The target is an RNA-directed DNA polymerase from Actinomycetes, possibly just one domain of it.

Target sequence: MSNPEQTKELVRRLLADTCEICQSSGEVEVHQIKALTELATFGEPLPDWTRIMRARRRKTLVVCRDCHDRVHHR

Starting antibody Fv, with each chain numbered sequentially: VH: EVQLVESGGGLVQPGGSLRLSCAASGFTFYNYQISWVRQAPGKGLEWVASIWPSDGIKDYADSVKGRFTISADTSKNTAYLQMNSLRAEDTAVYYCARLDLMTFTFELWGQGTLVTVSS VL: DIQMTQSPSSLSASVGDRVTITCRASQDIYGYLAWYQQKPGKAPKLLIYSADSLQSGVPSRFSGSGSGTDFTLTISSLQPEDFATYYCQQDDNTPYTFGQGTKVEIK

A model of the two together, with the target as the first chain:
Amino acid sequence: MSNPEQTKELVRRLLADTCEICQSSGEVEVHQIKALTELATFGEPLPDWTRIMRARRRKTLVVCRDCHDRVHHR
Amino acid sequence: EVQLVESGGGLVQPGGSLRLSCAASGFTFYNYQISWVRQAPGKGLEWVASIWPSDGIKDYADSVKGRFTISADTSKNTAYLQMNSLRAEDTAVYYCARLDLMTFTFELWGQGTLVTVSS
Amino acid sequence: DIQMTQSPSSLSASVGDRVTITCRASQDIYGYLAWYQQKPGKAPKLLIYSADSLQSGVPSRFSGSGSGTDFTLTISSLQPEDFATYYCQQDDNTPYTFGQGTKVEIK
Repeated sequence: MSNPEQTKELVRRLLADTCEICQSSGEVEVHQIKALTELATFGEPLPDWTRIMRARRRKTLVVCRDCHDRVHHR
Repeated sequence: EVQLVESGGGLVQPGGSLRLSCAASGFTFYNYQISWVRQAPGKGLEWVASIWPSDGIKDYADSVKGRFTISADTSKNTAYLQMNSLRAEDTAVYYCARLDLMTFTFELWGQGTLVTVSS
Repeated sequence: DIQMTQSPSSLSASVGDRVTITCRASQDIYGYLAWYQQKPGKAPKLLIYSADSLQSGVPSRFSGSGSGTDFTLTISSLQPEDFATYYCQQDDNTPYTFGQGTKVEIK
């Protein structure tokens, strides 16, 4: 997050209370990365869950606990 | 050296077709987004289309939907823009650009290739 | 679509002057804004990302600021090599629109 305006947008997404991966409501939390290159493995595509980050051009996801657990295991 | 090189521009009649190429070298093209941005003579920049080569996610500006198709051949480290049903207003220099994976901005650009659509 | 309006369309200034270019978005873009410099016959070059962050290798005389819908690019002391056209681009939502450009001419 490089400025407070981007934080304001993230707060709006948290208040929407909807998982950005599975669309379930409630109990959402933030997953954040510094760069998509953190996730790169030689010769392999970026993890599928990054598809939403890539489509939206965001380094954050607002996700339910179950989806957040899946992100960490990948 | 990390670079993008466009090719395939030229003179074409209205209603015609042309395919542009964007060849990447010096980096793993596969996991980056590649975009086409055009600039009509004396005018500003206009985003045209984007693709993520690894899974084929793509997007288009409304002005080109249905007429242009972006694609990628990962084995050749090259993206393409197929332009059909060309119009005079498509006359422009076409740049390809790579999206930076930290900032999500266009930090790497090719030199551009000129497309002229004229009778 | 998010429209981006730059002001002024062109300006003339002397070497050493402070130059300010503004960019207004038709809706809040949450600071997802980039500034590009383009010299005649060349591809654009990224200067500023995320409204106020300086790209690596860009001279510190360039700075960005702004919030909501209003953004500014400032050149603190104009140099001869800064003769160029400057574009803002919003990075908030597709289509990723550019401003119409501001041409900076050296007197």

Nothing here is measured: all structures and effects on binding are computed predictions.

The first variant combines heavy S50N, heavy L99Y and light Y30H. Heavy Ser50 grazes target Arg57, and heavy Leu99 packs against it. Light Tyr30 lies against target Lys8, Glu9 and Arg12, hydrogen bonds to Arg12, and makes a backbone-to-backbone hydrogen bond with Gln6. The variant comes out far behind in the prediction, with no reliable pose. Crowding near target Arg57 and a smaller ring at light 30 are both plausible causes. The starting design stays as the template, the running best on which each variant is built.

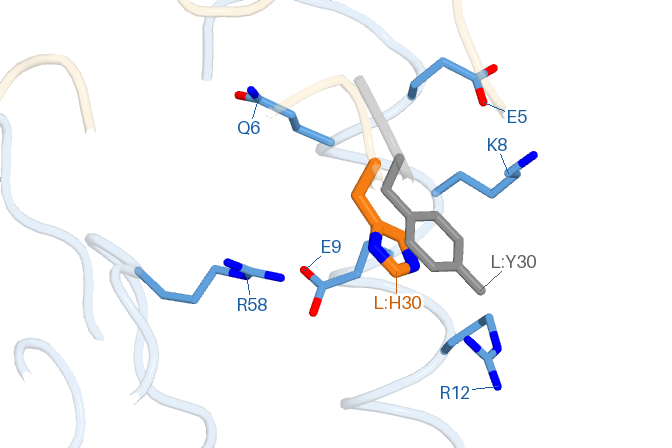
Light Y30H overlaid on the template near target Gln6, Lys8, Glu9 and Arg12, with the old side chain gray, the new one orange and the target blue. In every panel, a dashed line is a polar contact in that particular model; the discussion ignores those that don't recur across predictions.

Next, heavy Y32S is paired with light Y30R. Heavy Tyr32 only brushes target Thr37, whereas light Tyr30 has the broad contact just described. Predicted binding is much weaker, and the complex cannot be placed with confidence. Arginine would bring positive charge close to target Lys8 and Arg12, though heavy Tyr32 may also matter for the shape of its loop.

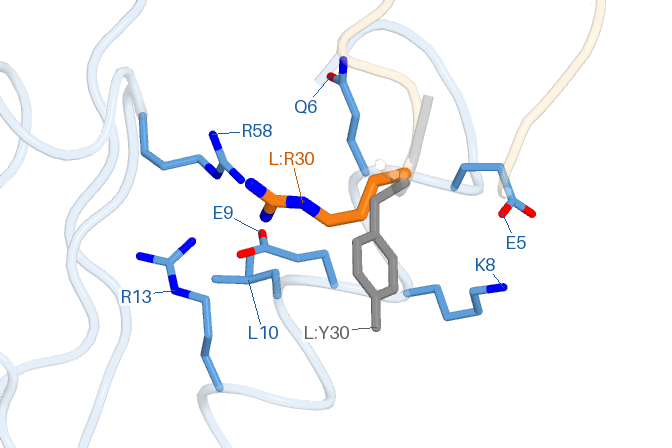
Light Y30R overlaid on the template, with target Gln6, Lys8, Glu9 and Arg13.

Heavy L99D and light D92L swap the chemistry of two sites. Heavy Leu99 rests on target Arg57, while light Asp92 holds target Arg58 through a salt bridge and a backbone hydrogen bond. The pair is predicted to be deleterious. Heavy Asp99 does form a salt bridge with Arg57, but heavy Gln33 loses its hydrogen bond to that arginine, and light Leu92 keeps only the backbone bond. The new ion pair may not repay the cost of burying a charge, and leucine offers Arg58 no polar side chain.

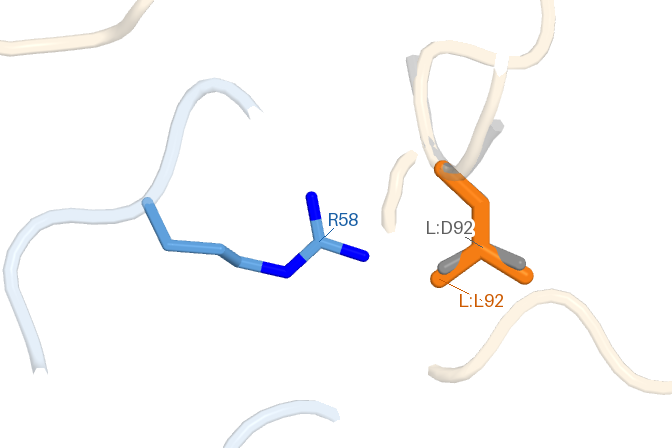
Light D92L beside target Arg58.

Light Y30K with light Y96D replaces both the tyrosine on the target's N-terminal helix and the one stacked against target Arg57. This is expected to be a weaker binder. Light Asp96 gains a salt bridge to Arg57, but light Lys30 packs only against target Glu9. Nearby, light Asp28, Ser50 and Gly68 lose their bonds to target Lys8, Gln6 and Glu5, respectively, which suggests that the tyrosine at light 30 helps seat this whole region.

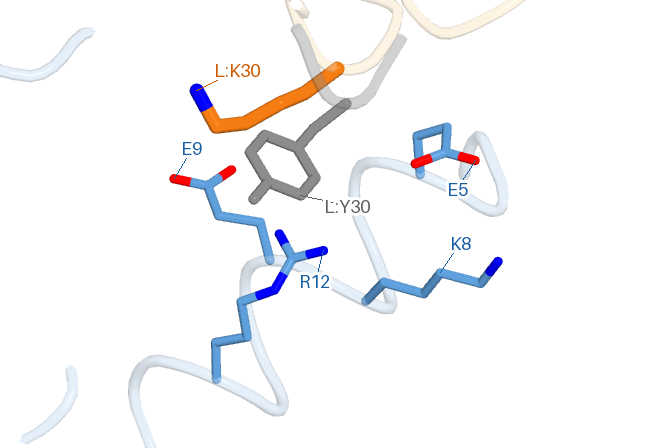
Light Y30K with target Glu5, Lys8, Glu9 and Arg12.

In CDR-H2, heavy W52K and D55A alter two partners of target Arg54: the tryptophan packs on it and the aspartate forms a salt bridge. The combination is predicted to destabilize the complex greatly, and no dependable pose emerges. Removing an aromatic face and a negative charge while adding a positive one is probably a poor match for arginine.

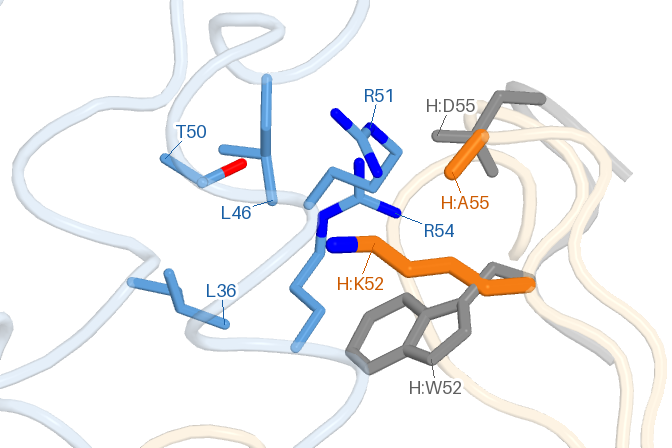
Heavy W52K and D55A overlaid on the template near target Leu36, Arg51 and Arg54.

Heavy E107A and light D92S each remove an acid. Heavy Glu107 has no consistent target contact, and light Asp92 is the salt-bridge partner of target Arg58. The variant comes out ahead in the prediction and becomes the template. Light Ser92 keeps the backbone bond and adds a side-chain hydrogen bond to Arg58, so a neutral polar group appears sufficient here. Heavy Ala107 still makes no steady contact, and the contacts do not reveal which substitution supplies the gain.

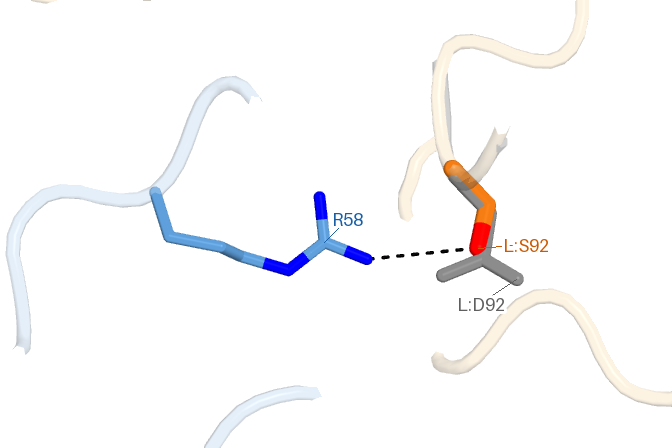
Light D92S next to target Arg58.

Heavy S50K and L101F follow. Heavy Ser50 sits at the edge of target Arg57, while heavy Leu101 packs on target Leu36 and Thr37 and pairs its backbone with that of Leu36. Predicted binding is far weaker, without a trustworthy pose. Lysine could repel Arg57, and phenylalanine may be the wrong shape to preserve the backbone pairing.

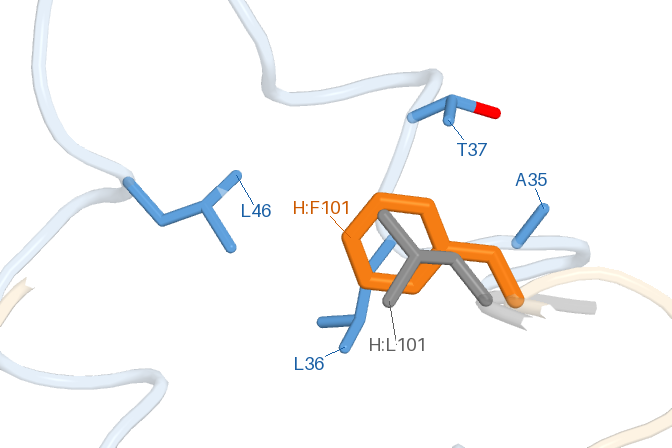
Heavy L101F overlaid on the template, with target Ala35, Leu36, Thr37 and Leu46.

Another variant brings together heavy I57L, heavy F104L and light D52F. Heavy Ile57 touches target Arg51, heavy Phe104 nestles among target Leu36, Arg57, Arg58 and Lys59, and light Asp52 scarcely reaches target Asn3. The set is predicted to be beneficial, and all three substitutions enter the template. Heavy Leu57 now spans target Arg51, Arg54 and Ala55, heavy Leu104 keeps the same neighbors, and light Phe52 covers target Asn3 and Glu5. Heavy Asp55 also gains a salt bridge to Arg51, and heavy Phe106 comes to rest on Arg57. Broader packing and the removal of an acid near Glu5 could both contribute.

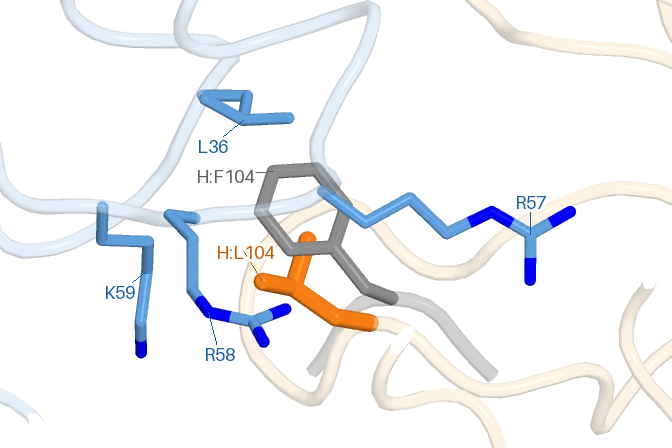
Heavy F104L among target Leu36, Arg57, Arg58 and Lys59.

Heavy S50Q, heavy F106L and light Y96Q all surround target Arg57, which the serine skims and both aromatic rings pack against. Together they are predicted to be neutral, so the template is unchanged. Both glutamines touch Arg57 only lightly, heavy Leu106 has no steady contact, and heavy Gln33 loses its hydrogen bond. A salt bridge from light Asp91 to Arg57 appears and may offset these losses.

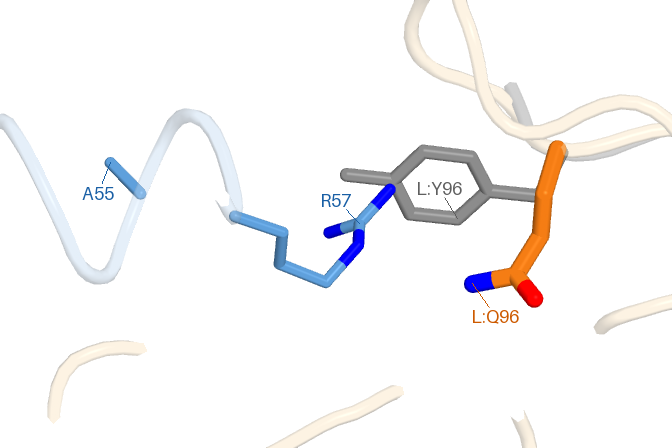
Light Y96Q with target Ala55 and Arg57.

Light D91L and Y96V both lie in CDR-L3. In the template, light Asp91 is marginally in contact with target Arg57 and Arg58, and light Tyr96 packs on Arg57. A much weaker binder is expected, and the pose is uncertain. Since light 96 can lose its ring in the previous variant without a net penalty, the likelier problem is stripping both polar groups from around the arginine.

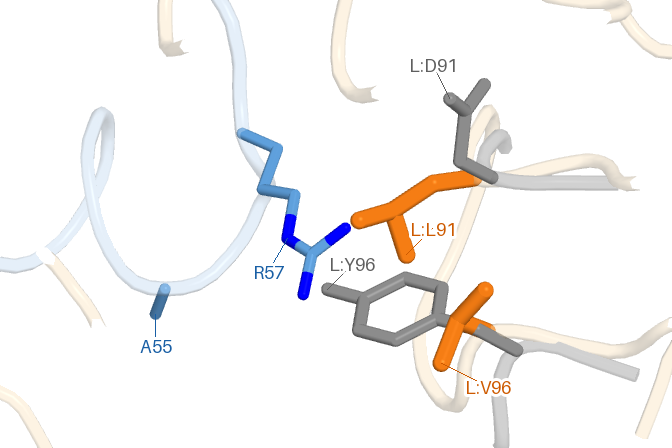
Light D91L and Y96V overlaid on the template beside target Ala55 and Arg57.

Heavy D55N, heavy F106W and light Y30M reach across the site. Heavy Asp55 pairs with target Arg51 and Arg54, heavy Phe106 leans on target Arg57, and light Tyr30 lies along the N-terminal helix. The prediction puts this variant far behind, with no credible pose. Asparagine cannot form salt bridges, tryptophan adds bulk, and methionine has neither ring nor hydroxyl, so any of them could be responsible.

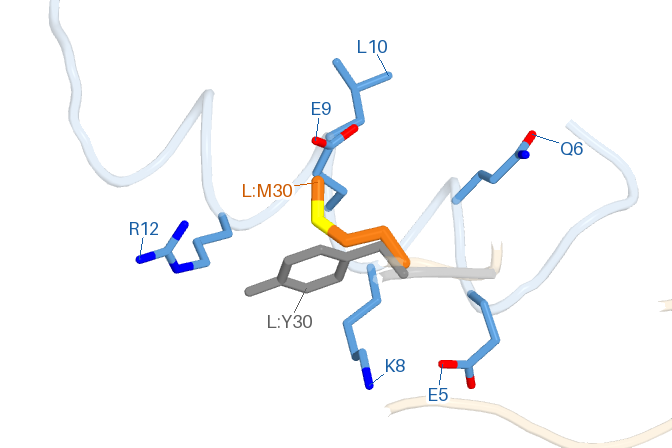
Light Y30M overlaid on the template near target Gln6, Lys8, Glu9 and Arg12.

Heavy L99Y and L101V replace the CDR-H3 leucines that contact target Arg57 and target Leu36 and Thr37, respectively. They are predicted to be strongly deleterious, leaving the binding mode unresolved. Tyrosine may be too large beside Arg57, and the shorter, beta-branched valine may fit poorly against Leu36. Both variants that change heavy 101 fare badly, hinting at a need for leucine's shape, although neither tests it alone.

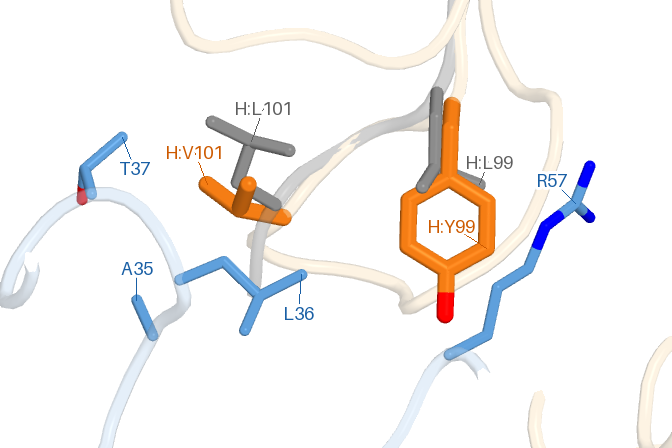
Heavy L101V and L99Y overlaid on the template, with target Leu36, Thr37 and Arg57.

Heavy Y30D, heavy L104F and light F52S come next. Heavy Tyr30 packs on target Pro45, heavy Leu104 sits between target Leu36 and the Arg57 to Lys59 loop, and light Phe52 covers target Asn3 and Glu5. Predicted binding is weaker. Heavy Asp30 and light Ser52 make no lasting contacts, while the restored heavy Phe104 touches the same residues as leucine and heavy Phe106 loses Arg57. Lost aromatic packing at the edges of the site is a reasonable explanation.

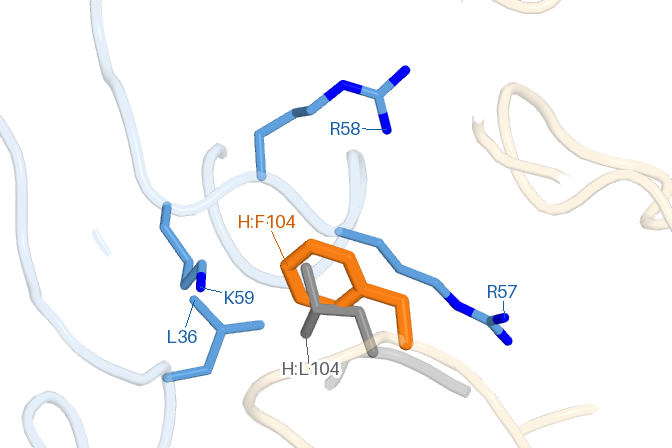
Heavy L104F with target Leu36, Arg57, Arg58 and Lys59.

Heavy S54K, heavy F106A and light F52M change a serine that just reaches target Arg54 and the phenylalanines on target Arg57 and on target Asn3 and Glu5. The variant is predicted to destabilize the complex markedly, and the pose shifts. Heavy Lys54 lands on target Leu46, heavy Ala106 has no steady contact, and light Met52 only grazes target Asn3 and Pro4. Heavy Leu104 also loses Arg57 and Arg58. Repulsion from Arg54 or a cavity at heavy 106 might drive the movement.

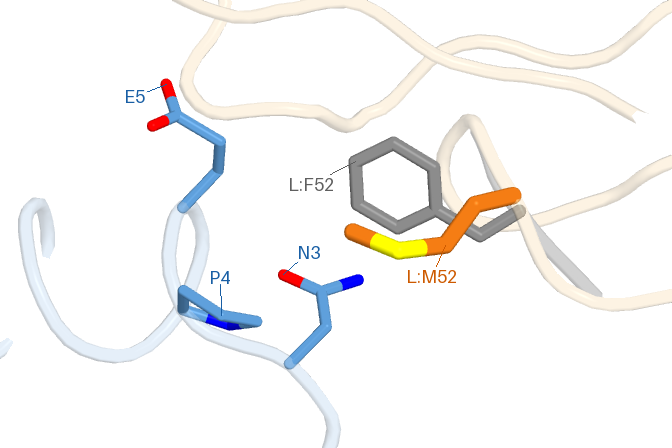
Light F52M near target Asn3, Pro4 and Glu5.

Heavy F106L is now combined with light S92Q. Heavy Phe106 packs on target Arg57, and light Ser92 holds target Arg58 through its backbone. This is expected to be a stronger binder, and it replaces the template. Light Gln92 keeps the backbone bond and reaches target Glu9 with a new hydrogen bond, while light Tyr32 gains packing on Glu9. Heavy Leu106 barely meets Arg57. Glutamine's longer reach, linking two parts of the target, is an appealing explanation, but it is not isolated from the heavy-chain change.

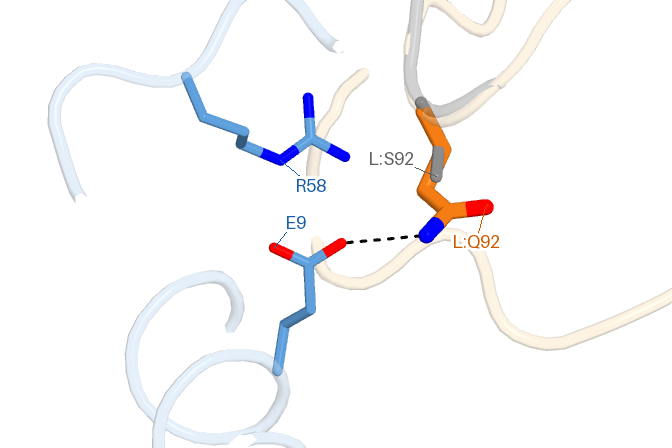
Light S92Q with target Glu9 and Arg58.

That variant is the best overall, with a confidently modelled interface and much stronger predicted binding than the start. It carries heavy I57L, F104L, F106L and E107A, and light D52F and D92Q.

Final sequence: VH: EVQLVESGGGLVQPGGSLRLSCAASGFTFYNYQISWVRQAPGKGLEWVASIWPSDGLKDYADSVKGRFTISADTSKNTAYLQMNSLRAEDTAVYYCARLDLMTLTLALWGQGTLVTVSS VL: DIQMTQSPSSLSASVGDRVTITCRASQDIYGYLAWYQQKPGKAPKLLIYSAFSLQSGVPSRFSGSGSGTDFTLTISSLQPEDFATYYCQQDQNTPYTFGQGTKVEIK

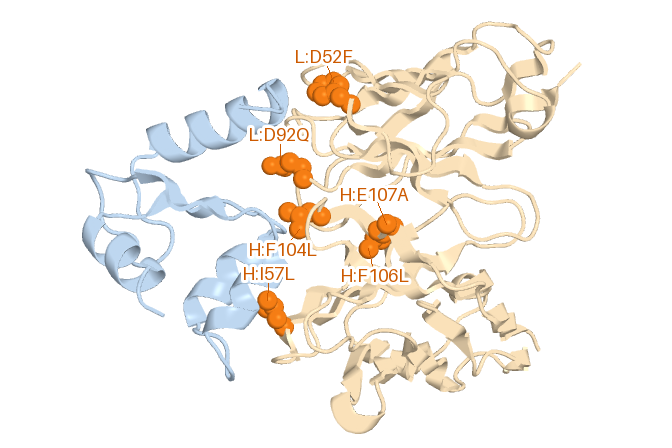
The whole final complex, with the target pale blue, the antibody pale orange and the side chains that differ from the start as orange spheres.

Because every variant changes several residues, preferences at single positions remain inferences. On the target's N-terminal helix, the predictions favor tyrosine at light 30, an aromatic ring at light 52, and a neutral polar residue at light 92, particularly glutamine joining target Glu9 and Arg58. Target Arg51 and Arg54 are well served by heavy Trp52, Asp55 and Leu57. In the center, the predictions favor leucines at heavy 99, 101 and 104 against target Leu36 and Arg57, with polar neighbors such as heavy Gln33 and light Asp91 around the arginine.

They disfavor adding lysine near the target's arginines, removing the acid at heavy 55, putting tyrosine at heavy 99, and making light 91 and 96 both aliphatic. Extra salt bridges are no shortcut either: both variants that trade packing on target Arg57 for an aspartate form the ion pair and still come out behind in the prediction.